# A nanobody against a Sphingomonadaceae DUF2285 domain-containing protein

Target sequence: MITLECVAPVSDDVVDYDRRNLLIYAELLDADDAGLGWREGALDILGIDPVEDPEGARRCWDSHLARARWIVGKGLPLAILAFGEGARSS

Starting nanobody, numbered sequentially along the chain: QVQLVESGGGLVQAGGSLRLSCAASGYTSSIRSTGWYRQAPGKERELVAGILGKRGLLYYADSVKGRFTISRDNAKNTVYLQMNSLKPEDTAVYYCAAIVRANRRPIYWGQGTQVTVSS

All structures and binding effects here are computed estimates that only experiments could confirm.

## The CDR2 turn and the base of CDR3

Should the binder carry Arg55→Glu, its predicted affinity falls sharply. In CDR2, Arg55 packs against target Leu29 and forms a salt bridge with Asp33. Glutamate would set negative charge against negative charge, which may be why no reliable pose emerges. The starting sequence remains the working design.

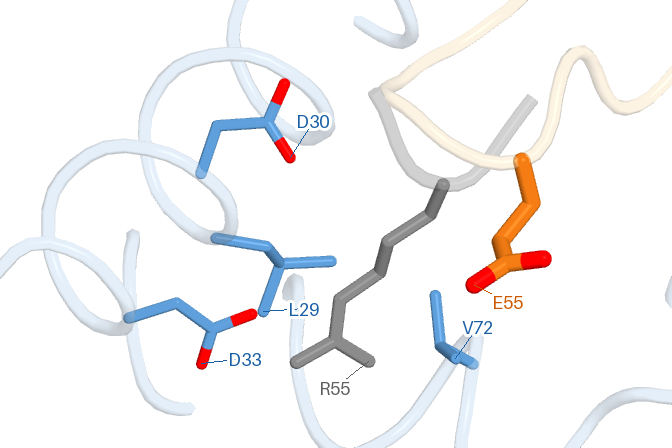
Arg55→Glu near target Leu29, Asp30 and Asp33, with the old side chain gray, the new one orange and target residues blue. Throughout, dashed lines are the polar contacts of just the one model drawn; the text follows the consensus of the predictions, so the two can differ.

As a result of Ile107→Asp, computed affinity roughly holds. Neither side chain keeps steady contact with the target from this CDR3 position. Binder Leu57 gains packing on target Leu22, while binder Arg101 and Ala102 lose contacts. The replacement is not kept.

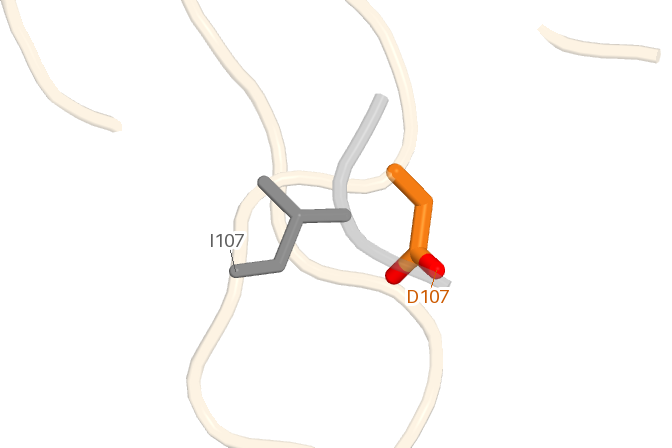
Ile107→Asp, with no target residue close enough to draw.

The predicted effect of Arg55→Lys with Gly56→Asn is negative, and the candidate is dropped. Its pose is uncertain. Lysine keeps the charge but may not reproduce arginine's pairing with target Asp33, and Gly56, which makes no steady contact, may give the turn needed flexibility. Either replacement could be responsible.

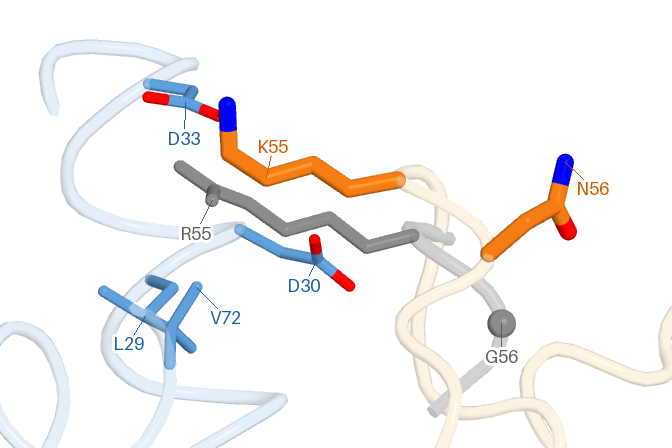
Arg55→Lys and Gly56→Asn near target Leu29, Asp30 and Asp33.

## CDR3 beside target Glu27 and Asp44

The candidate with Val100→Tyr and Asn103→Met behaves as an improved binder in the model, and becomes the working design. Tyr100, like valine, only grazes target Glu27. Asn103 rests on target Ile45, whereas methionine just brushes Asp44 and Gly47. These light contacts do not explain the gain.

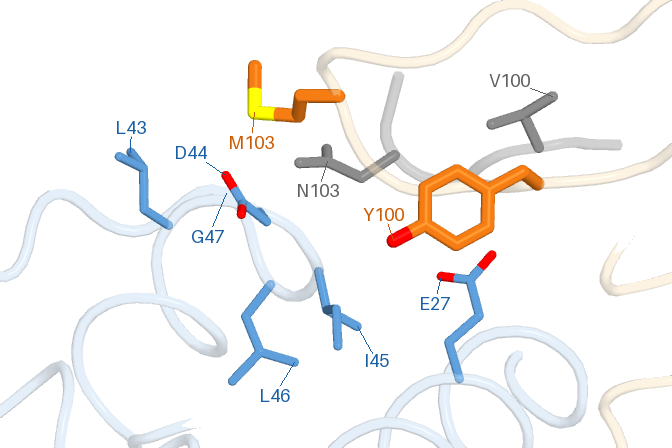
Val100→Tyr and Asn103→Met near target Glu27, Asp44, Ile45 and Gly47.

Should the binder now carry Tyr100→Glu, its predicted affinity rises again. Glutamate still hardly meets target Glu27, a like charge, so direct attraction is an unlikely cause. Binder Arg104 gains packing on target Asp44, suggesting an indirect effect on the loop. Glu100 joins the working design.

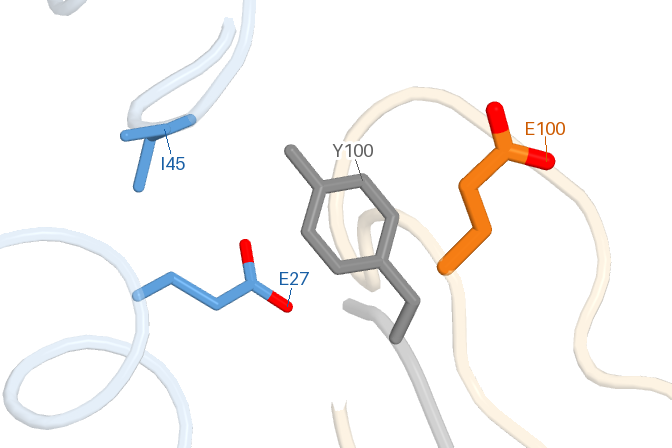
Tyr100→Glu near target Glu27 and Ile45.

As a result of Glu100→Val, modelled affinity decreases steeply. The pose shifts, leaving valine skimming target Asp44 instead of Glu27. Binder Tyr59 loses its packing on target Arg19, and binder Lys65 its hydrogen bond to the Leu81 backbone. This candidate differs from the start only by Met103, so methionine alone seems insufficient for the earlier gain. Glu100 stays.

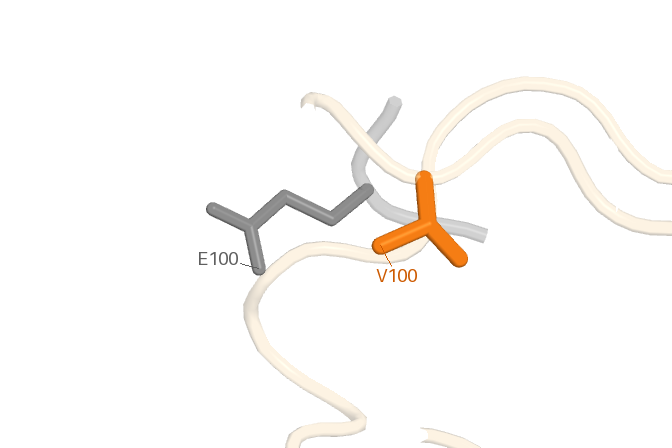
Glu100→Val, with no target residue within drawing range.

## Around target Leu22 and Leu23

The computed effect of Leu52→Tyr with Ile107→Asp is about neutral. In CDR2, Tyr52 covers target Leu22 and Leu23 as leucine does, suggesting room for an aromatic ring, and Asp107 again has no steady partner. Binder Ala102 gains packing, while Tyr59, Met103 and Arg104 each lose some. Neither replacement is kept.

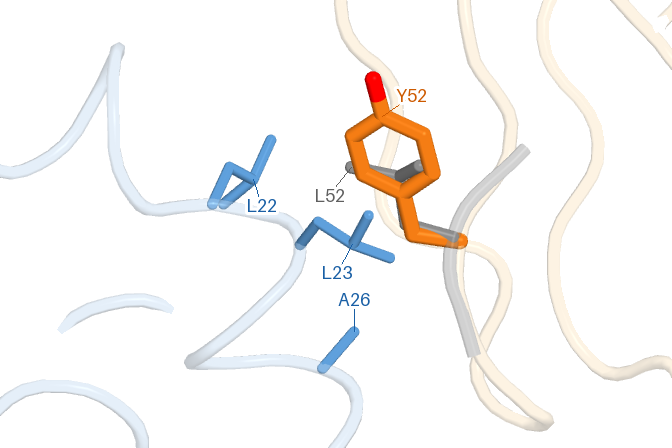
Leu52→Tyr beside target Leu22, Leu23 and Ala26.

The Tyr59→Leu candidate is predicted to bind about as well as the working design. Leucine preserves this CDR2 position's packing on target Arg19, Leu22 and Phe83, so nonpolar bulk appears sufficient. Binder Lys65 no longer sits close to the like-charged Arg19, without evident benefit. Tyr59 stays.

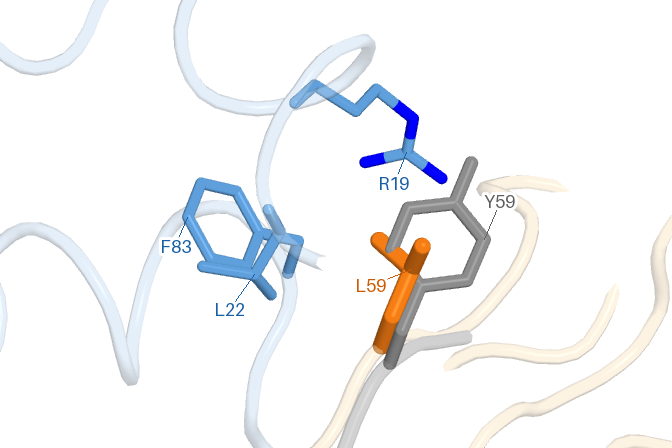
Tyr59→Leu against target Arg19, Leu22 and Phe83.

## CDR2 along the target's Leu22–Asp33 helix

Should the binder carry Gly53→Lys and Lys54→Asn, its expected affinity falls sharply, with no dependable pose. Gly53 lightly touches target Ala26 and Asp30, while Lys54 packs on Asp30 and hydrogen-bonds to it through the backbone. A long side chain at 53 may crowd the helix, though the two effects cannot be separated. Both are discarded.

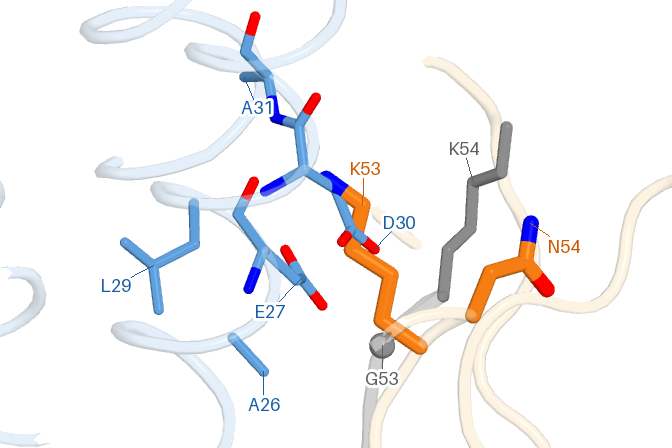
Gly53→Lys and Lys54→Asn, laid onto the earlier design's pose, near target Ala26, Glu27 and Asp30.

As a result of Leu52→Ile and Arg55→Ser, predicted affinity decreases greatly, and the candidate is set aside. Its placement is unresolved. Serine lacks the length and charge for a salt bridge with target Asp33, and isoleucine's earlier branching may fit Leu22 and Leu23 less well.

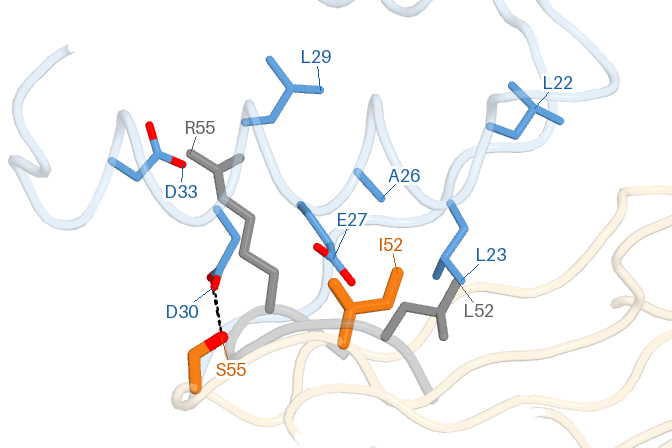
Leu52→Ile and Arg55→Ser near target Leu22, Leu23, Leu29 and Asp33.

The modelled effect of Leu57→Pro is strongly negative. Leucine nestles against target Ala26 and Val72, whereas proline lands on Ile80 and Leu81 in a different pose. Its short ring and constrained backbone probably disturb the fit of CDR2. Leu57 stays.

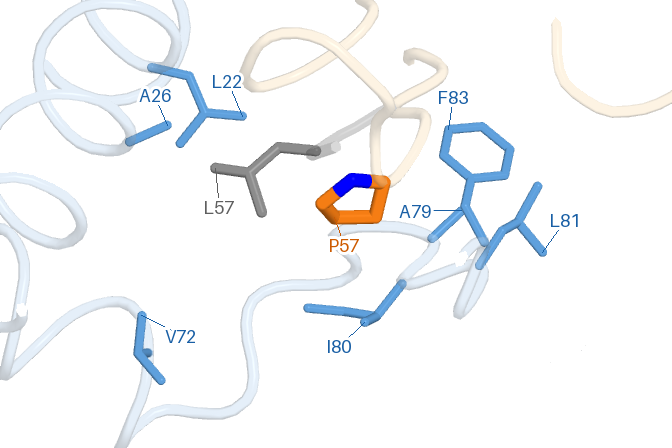
Leu57→Pro with target Ala26, Val72, Ile80 and Leu81.

The candidate with Arg32→Tyr and Leu57→Phe is predicted to be a badly compromised binder, and no convincing pose is found. Tyrosine removes a CDR1 positive charge at the edge of target Asp30, and phenylalanine may be too large beside Ala26 and Val72. Neither is tested alone, and neither is kept.

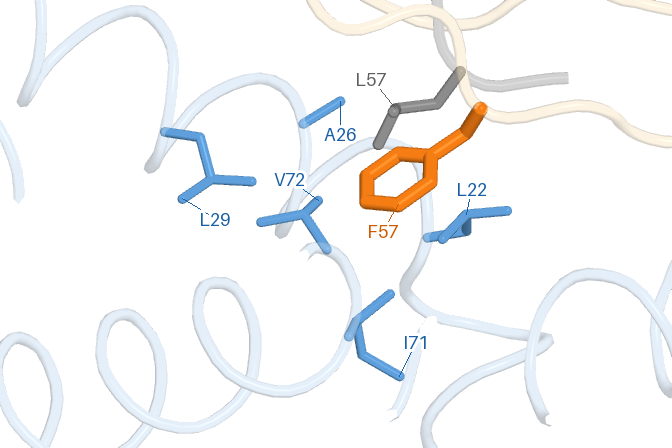
Leu57→Phe near target Leu22, Ala26 and Val72.

Should the binder carry Leu52→Ala, its computed affinity falls steeply. Alanine gives up target Leu22 and Leu23 and only grazes Ala26. The pose shifts, costing binder Tyr59 and Asp62 their contacts with target Arg19, and binder Tyr60 its backbone hydrogen bond with Phe83. Leu52 appears to anchor the wider interface, and it stays.

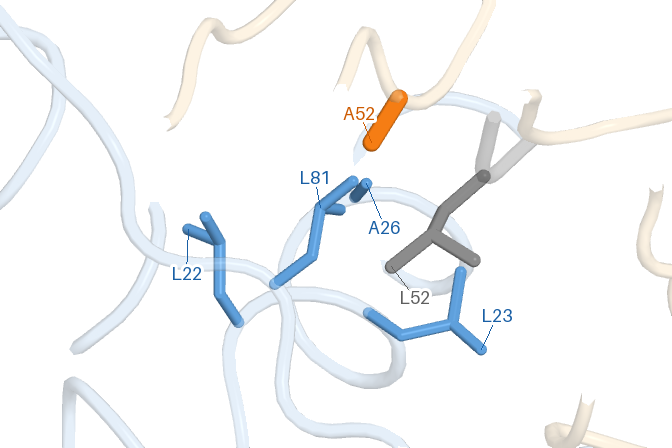
Leu52→Ala near target Leu22, Leu23 and Ala26.

## Target Asp30 and the Gly84–Ala87 loop

As a result of Lys54→Leu and Leu58→Phe, predicted affinity increases. Leu54 retains the packing and backbone hydrogen bond to target Asp30, so these need no positive charge. Phe58 extends leucine's contact with target Glu85 to Gly86. Binder Tyr59 also gains a hydrogen bond to target Arg19, Thr69 meets Ala87, and Met103 reaches Leu4. Broader coverage may explain the gain, which belongs to the pair. Both enter the working design.

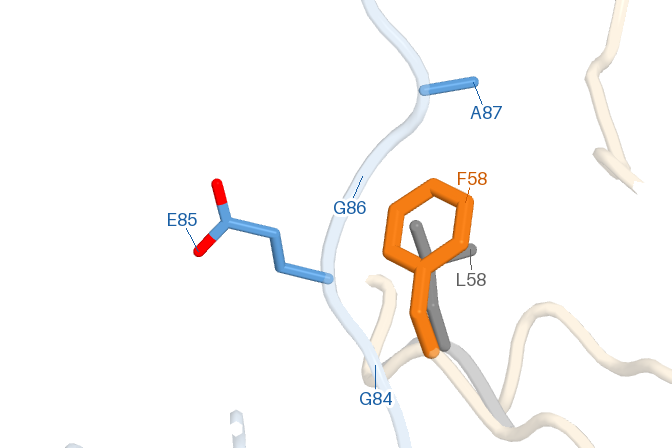
Leu58→Phe beside target Gly84, Glu85, Gly86 and Ala87.

## CDR2 and CDR3 at target Leu23

The expected effect of Leu52→Asp with Ala102→Ser is strongly negative, and the pose becomes unreliable. Both original residues pack on target Leu23, and Ala102 also makes a backbone hydrogen bond to Glu27. Burying a charge and a hydroxyl against this nonpolar patch is probably costly. The working design is unchanged.

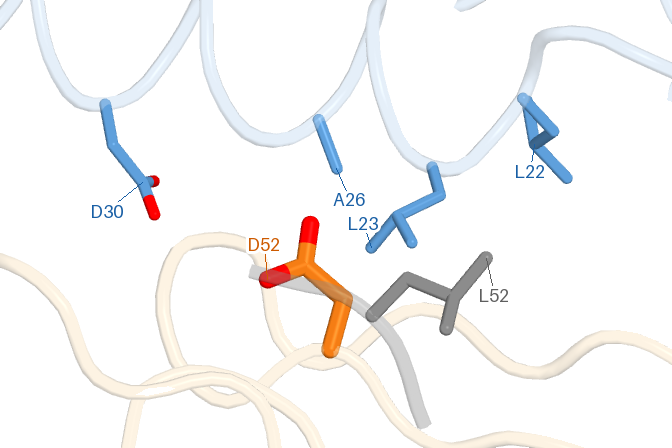
Leu52→Asp, laid onto the earlier design's pose, near target Leu22, Leu23 and Ala26.

The candidate with Leu52→Gly and Ile99→Arg is modelled as a much weaker binder, without a trustworthy pose. Glycine removes the side chain covering target Leu22 and Leu23, and arginine puts a charge where Ile99 packs on Leu23. Either could undermine the hydrophobic contact, and both are discarded.

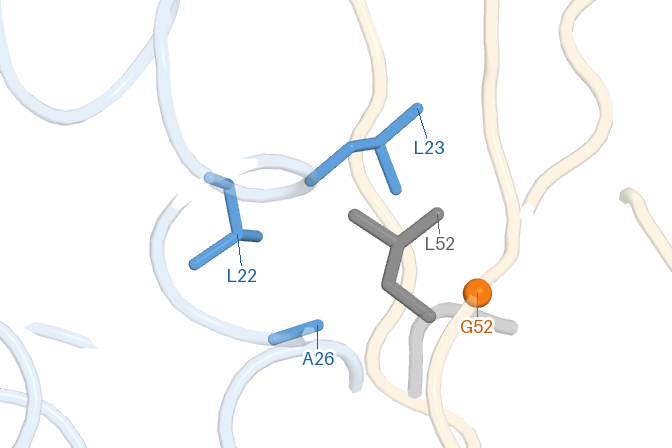
Leu52→Gly near target Leu22, Leu23 and Ala26.

## What the target wants from a binder

The best design overall carries Lys54→Leu, Leu58→Phe, Val100→Glu and Asn103→Met. It has a confidently modelled interface and is predicted to bind far better than the start.

Final sequence: QVQLVESGGGLVQAGGSLRLSCAASGYTSSIRSTGWYRQAPGKERELVAGILGLRGLFYYADSVKGRFTISRDNAKNTVYLQMNSLKPEDTAVYYCAAIERAMRRPIYWGQGTQVTVSS

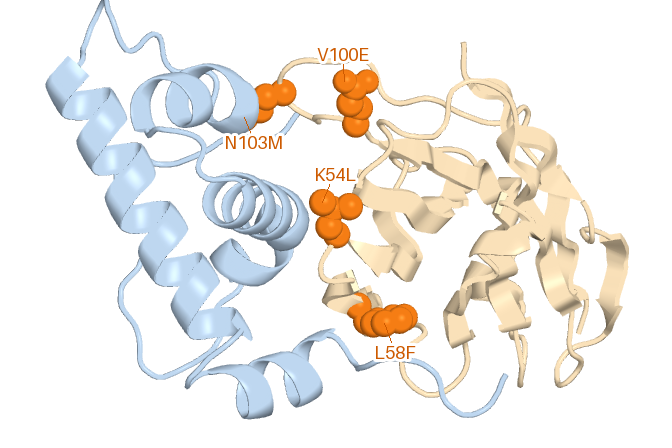
The final complex, with the target pale blue, the binder pale orange and side chains that differ from the start as orange spheres.

The predictions favor nonpolar cover for target Leu22, Leu23, Ala26 and Val72, supplied by binder Leu52, Leu57, Ile99 and Ala102. Position 52 appears to need bulk, with tyrosine tolerated, and position 59 accepts tyrosine or leucine.

Around this core, the favored design pairs opposite charges: binder Arg55 with target Asp33, Arg101 and Arg104 with Asp44, and Asp62 with Arg19. Backbone hydrogen bonds run from binder Leu54, Tyr60 and Ala102 to target Asp30, Phe83 and Glu27. At the edges, binder Phe58 covers target Glu85 and Gly86, and Met103 meets Ile2, Leu4 and Ile45, though each arrives with another replacement. Alongside Met103, glutamate is preferred at 100 despite scant contact.

The predictions argue against shrinking Leu52, giving up Arg55, placing proline at 57 or restoring Val100 alongside Met103. On the weaker evidence of paired replacements, they also discourage polar side chains facing target Leu23, added bulk at binder 53 or 57, and replacing the glycine at 56.